Researcher: The target is a ryanodine receptor Ryr domain-containing protein from Flavobacterium, possibly just one domain of it: MKKEEIKNYIENQNEIIELVSEQVHNHWMIWAKELLQSEPNISIERRTRWKDECFMDYKDLSEEMKNLDRKFATEIVKTIFKK

The starting binder is a nanobody, numbered sequentially along its chain: QVQLQESGGGLVQAGGSLRLSCAASGGTFSFGAMGWFRQAPGKEREFVAASRWSDGSTYYADSVRGRFTISRDNAKNTVYLEMNSLKPEDTAVYYCAAEIGDIYPLSSSFLFDFWGQGTQVTVSS

Where do they meet?

Modeller: The nanobody, mainly through CDR3, lies against target helices carrying hydrophobic W28, L35, W50, M65 and L68 and charged R46, R49 and D69. It also reaches the target's loop from E39 to S43. All structures and binding changes here are computed predictions, with no laboratory measurement behind them.

Researcher: Take G to D at position 27 in CDR1, with D to P at position 102 in CDR3.

Modeller: Binder G27 grazes target E39, while D102 hydrogen-bonds to target W28 and rests against W50. The pair is expected to reduce affinity, and the mutant cannot be placed reliably. Charge repulsion near E39 or the loss of D102's polar group could be responsible.

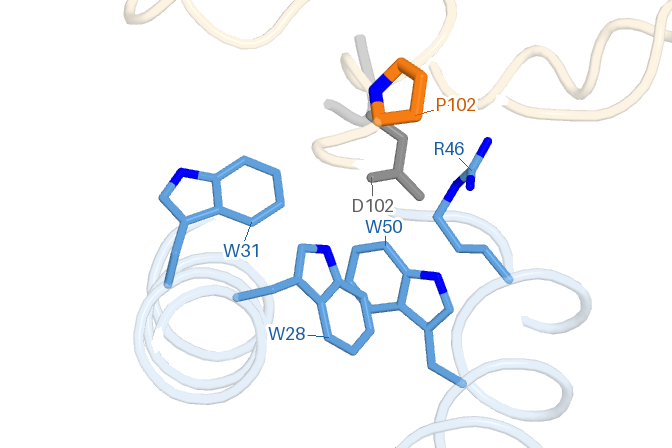
D to P at position 102 near target W28, R46 and W50, with the old side chain gray, the new one orange and target residues blue. These views use one predicted model apiece and draw its polar contacts as dashes; some don't hold up in repeat predictions, and the text doesn't count them.

Researcher: What about L to I at position 111?

Modeller: Binder L111 lies against target E45, R46 and R49, with a backbone hydrogen bond to R46. The edit is computed to be favorable and enters the parent sequence. Isoleucine keeps the same partners, so its contacts don't explain the gain.

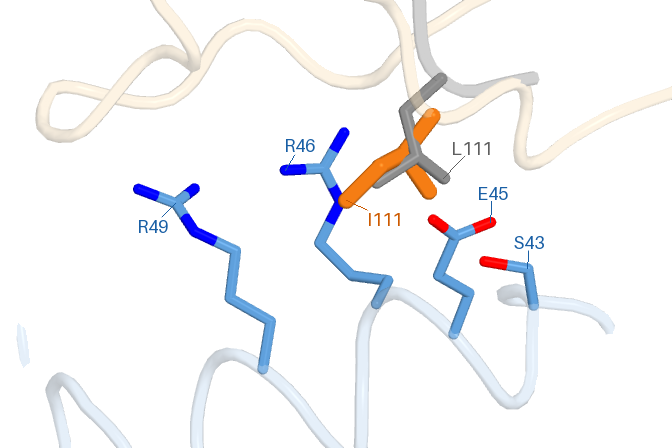
L to I at position 111, beside target E45, R46 and R49.

Researcher: And Y to W at position 104, with F to I at position 114?

Modeller: Binder Y104 hydrogen-bonds to target H25 and D69, and through its backbone to R49, amid W28, C54, M65 and L68. Binder F114 leans on target E39 and I42. This mutant is expected to reduce affinity sharply and has no dependable pose. Tryptophan may crowd the pocket, or isoleucine may cover the target loop poorly.

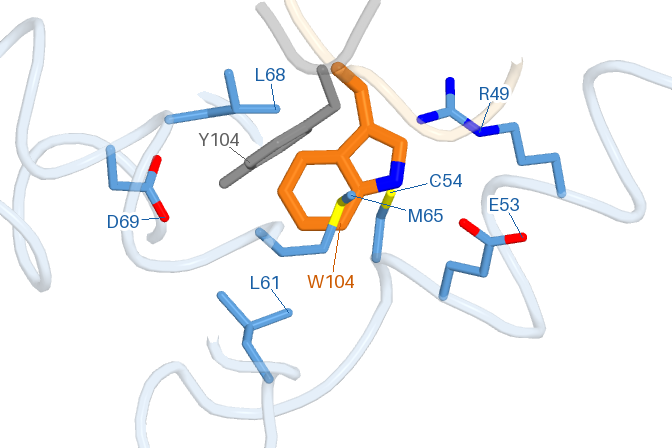
Y to W at position 104, overlaid on the parent's pose near target C54, M65 and D69.

Researcher: How about D to N at position 102 and D to W at position 113?

Modeller: In the current parent, binder D102 forms salt bridges with target R46 and R49 and hydrogen-bonds to W50. Binder D113 also bridges to R46, hydrogen-bonds to S43 and touches I42. The combination is computed to be strongly unfavorable, leaving the placement uncertain. Removing two negative charges beside the arginines is a plausible cause, as is tryptophan's bulk.

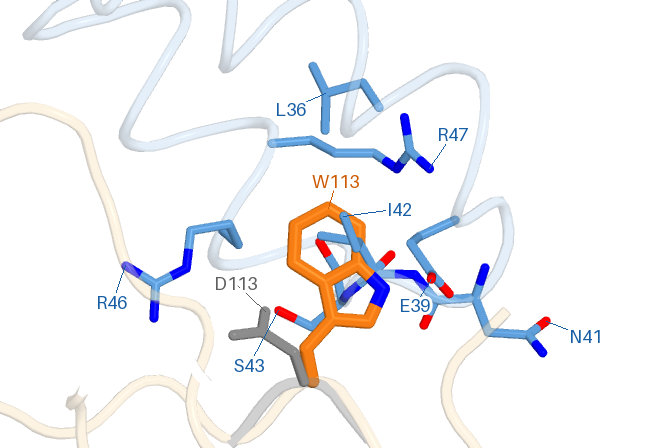
D to W at position 113, overlaid on the parent's pose near target I42, S43 and R46.

Researcher: What does P to L at position 105 do?

Modeller: Binder P105 only brushes target R49 and L68. Leucine is expected to reduce affinity greatly, and no trustworthy pose emerges. Such light contacts don't account for that, though a larger hydrophobic group might disturb this stretch of CDR3.

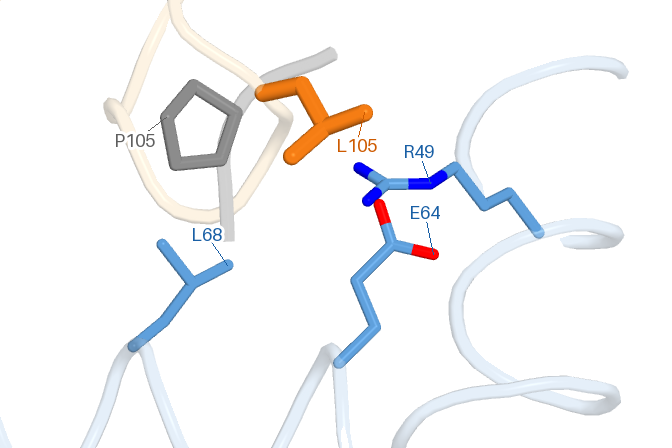
P to L at position 105, overlaid on the parent's pose near target R49 and L68.

Researcher: Consider G to P at position 101, with P to D at position 105.

Modeller: Binder G101 skims target W31, and P105 has those same light contacts. Together the edits are expected to enhance affinity, so both join the parent sequence. Both positions stay peripheral, but binder I100 gains contact with target W50, and L106 trades R49 for E64 and M65. Relocating the proline may reshape CDR3, though neither edit can be credited alone.

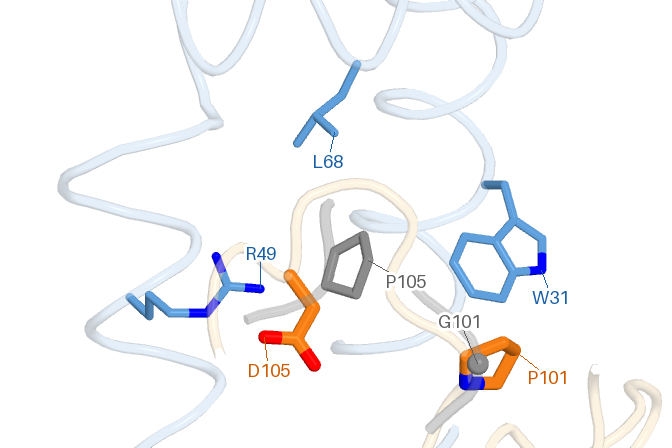
G to P at position 101 and P to D at position 105, near target W31, R49 and L68.

Researcher: And I to V at position 103, with Y to V at position 104?

Modeller: Binder I103 sits against target W28 and F72, while Y104 fills its pocket between W28 and M65. The result is computed to be highly unfavorable, with no reliable binding arrangement. Two small valines probably leave that surface underfilled, and they cannot supply tyrosine's side-chain hydrogen bonds.

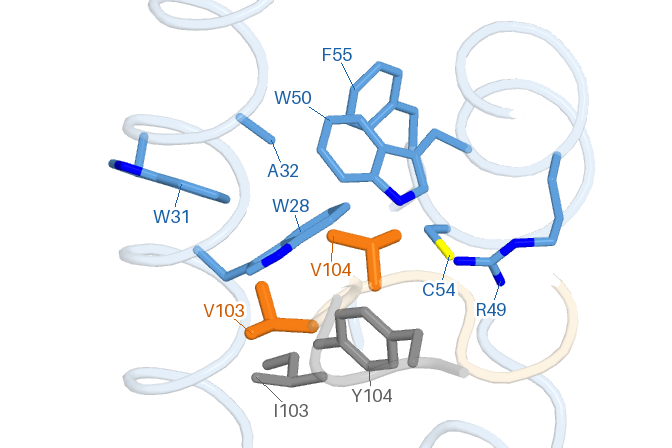
I to V at position 103 and Y to V at position 104, overlaid on the parent's pose near target W28, R49 and W50.

Researcher: What about S to T at position 30 and D to N at position 105?

Modeller: Binder S30, in CDR1, has no consistent partner, and D105 grazes target R49 and L68. Affinity is expected to stay about level, so the parent sequence stands. The new residues remain just as peripheral, although binder P101 settles against target W31. The charge at 105 seems dispensable here.

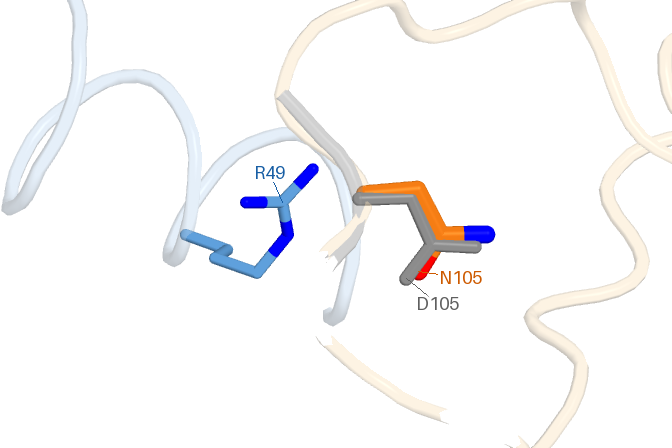
D to N at position 105, beside target R49.

Researcher: And I to L at position 103?

Modeller: Binder I103 contacts target W28 and F72. The edit is computed to be roughly neutral and is not kept. Leucine holds W28 but loses F72, suggesting that the F72 contact matters little.

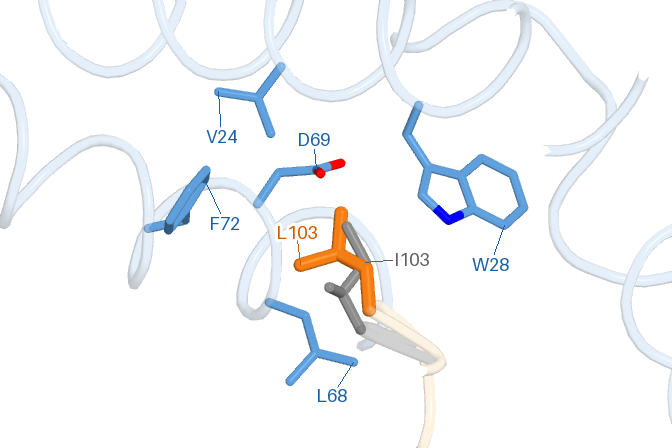
I to L at position 103, near target W28 and F72.

Researcher: How does Y to F at position 104 fare?

Modeller: Binder Y104's hydroxyl is within hydrogen-bonding reach of target H25 and D69. Removing it is expected to reduce affinity substantially. Phenylalanine still touches target W28, L68 and D69, but loses the hydrogen bonds and the contacts with C54 and M65. Binder D102 also lets go of target W50. The hydroxyl probably fixes the ring in place and steadies its neighbors.

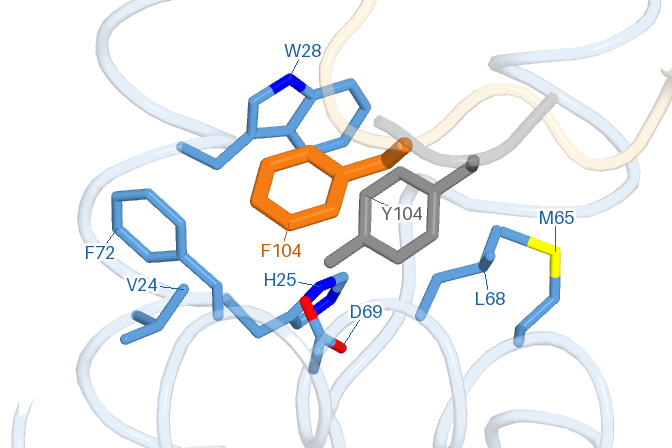
Y to F at position 104, among target H25, W28, M65 and D69.

Researcher: And Y to D at position 104?

Modeller: Besides making hydrogen bonds, binder Y104 lays its ring against target W28, M65 and L68. Aspartate is computed to be very unfavorable, and the pose becomes uncertain. It is likely too short, and it would bring negative charge into a largely hydrophobic pocket near target D69.

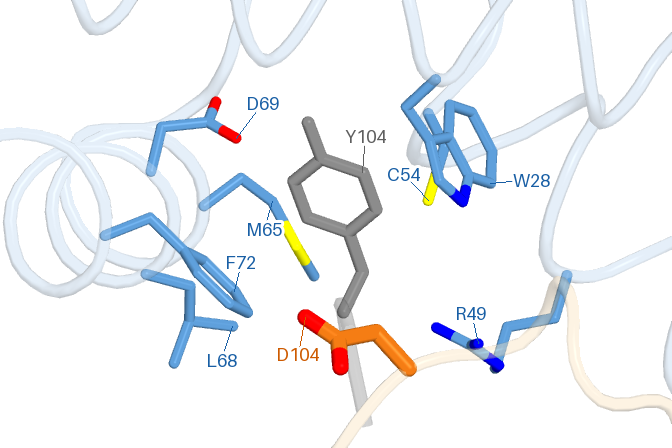
Y to D at position 104, overlaid on the parent's pose near target W28, M65 and D69.

Researcher: What about L to I at position 106?

Modeller: Binder L106 rests on target E64, M65 and L68. Little change in affinity is expected, and leucine stays. Isoleucine keeps E64 and L68 while missing M65, so this patch appears to accept either shape.

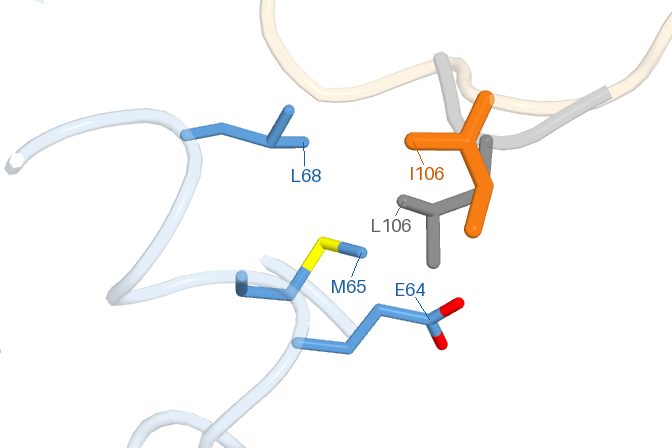
L to I at position 106, against target E64, M65 and L68.

Researcher: Take I to K at position 111, with D to Q at position 113.

Modeller: Binder I111 lies along target E45 and R46, and D113 engages I42, S43 and R46. The pair is computed to be about neutral and is not adopted. Lysine makes only glancing contact, glutamine retains just I42, and binder E99 also loses its salt bridge to R46. New contacts from binder F29 and I100 to target W31 may compensate.

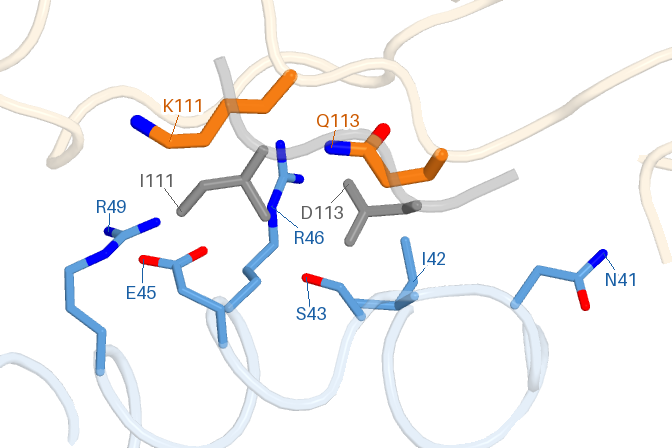
I to K at position 111 and D to Q at position 113, near target I42, E45 and R46.

Researcher: And I to P at position 103, with I to T at position 111?

Modeller: Binder I103 touches target W28 and F72, while I111 meets E45 and R46, its backbone bonding to R46. This mutant is expected to enhance affinity and becomes the parent sequence. Proline keeps W28, threonine preserves the contacts at 111, and binder F29 gains target W31. The F72 contact disappears, as do binder E99's bridge to R46 and Y104's contact with L68. The contacts don't explain the gain, but a stiffer CDR3 might.

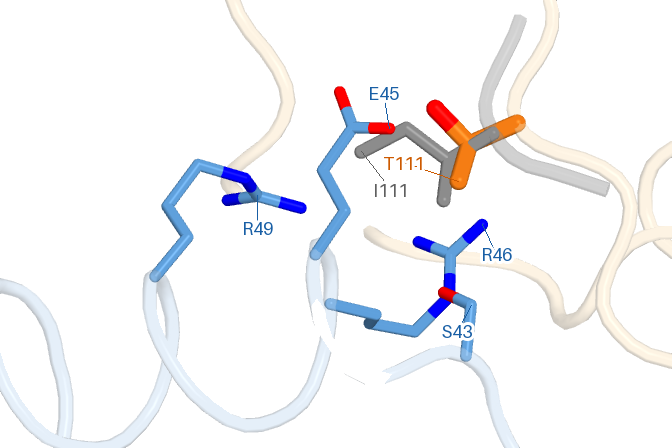
I to T at position 111, beside target E45 and R46.

Researcher: What does D to S at position 113 do?

Modeller: Binder D113 touches target I42, hydrogen-bonds to S43 and pairs with R46. The edit is computed to be strongly unfavorable. Serine shifts to target N41, and binder T111 loses E45 and R46, although E99 regains its salt bridge. Since the glutamine mutant managed without the charge, serine's shortness and the lost I42 contact may matter too.

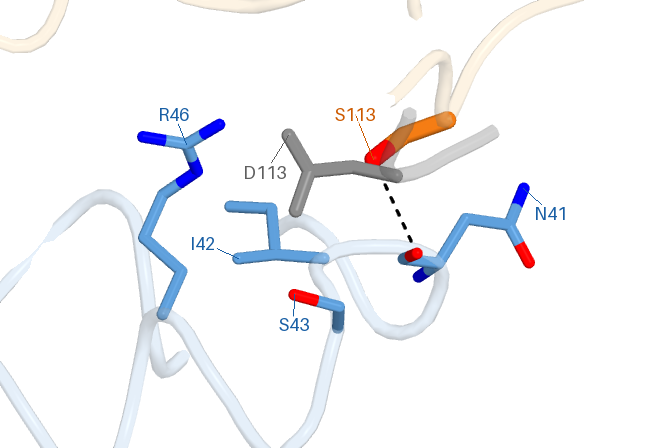
D to S at position 113, near target N41, I42, S43 and R46.

Researcher: How about T to L at position 111 and F to R at position 114?

Modeller: Binder T111 contacts target E45 and R46, and F114 covers E39 and I42. These edits are expected to reduce affinity. Leucine adds target S43, while arginine forms a salt bridge with E39 but leaves I42. Binder F29 loses target W31, and I100 loses W50. The new charge pair may not repay the lost hydrophobic contact, though leucine could share the blame.

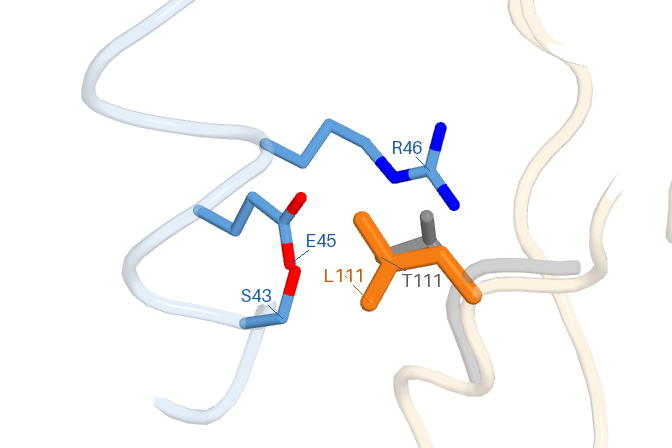
T to L at position 111, near target S43, E45 and R46.

Researcher: And D to N at position 105, with F to S at position 112?

Modeller: Binder D105 brushes target R49, and F112 brushes S43. The mutant is computed to be unfavorable. Both light contacts persist, but binder T111 loses target E45 and its backbone bond to R46. Asparagine was tolerated in an earlier mutant, which hints that F112 supports the loop, without proving it.

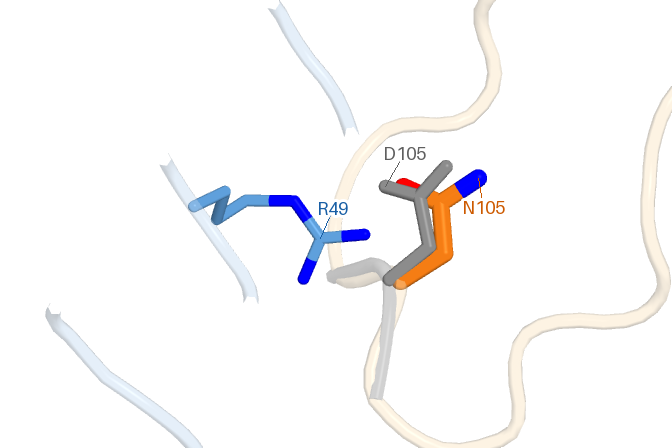
D to N at position 105, next to target R49.

Researcher: Which design comes out best?

Modeller: The one carrying P101, P103, D105 and T111: QVQLQESGGGLVQAGGSLRLSCAASGGTFSFGAMGWFRQAPGKEREFVAASRWSDGSTYYADSVRGRFTISRDNAKNTVYLEMNSLKPEDTAVYYCAAEIPDPYDLSSSFTFDFWGQGTQVTVSS

It is expected to enhance affinity greatly over the start, although its predicted interface is only moderately confident.

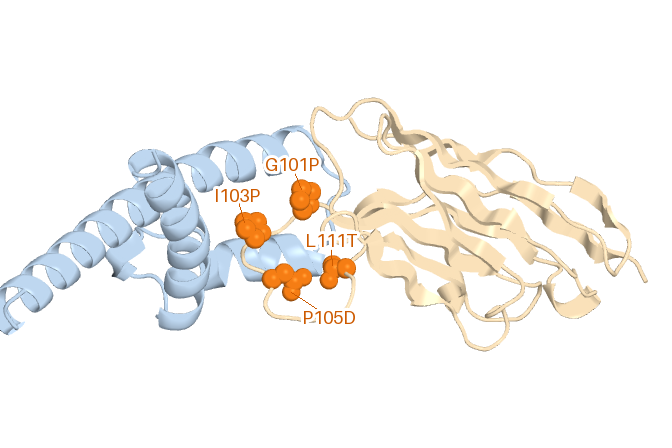
The final complex, with the target pale blue, the binder pale orange and side chains that differ from the start as orange spheres.

Researcher: So what does this target want from a binder?

Modeller: The predictions favor tyrosine at binder position 104, with its ring against target W28 and M65 and its hydroxyl reaching H25 and D69. They favor aspartates at binder 102 and 113 facing the target's arginines, although one mutant does without the charge at 113. Hydrophobic binder residues F29, I100, L106 and F114 cover target W31, L35, I42, W50 and L68. Prolines at binder 101 and 103, aspartate at 105 and threonine at 111 suit the loop, though each arrived with another edit.

The predictions argue against replacing binder Y104, even with phenylalanine, and against leucine at 105 or serine at 113. With less certainty, they also discourage removing D102 or the aromatic rings at 112 and 114.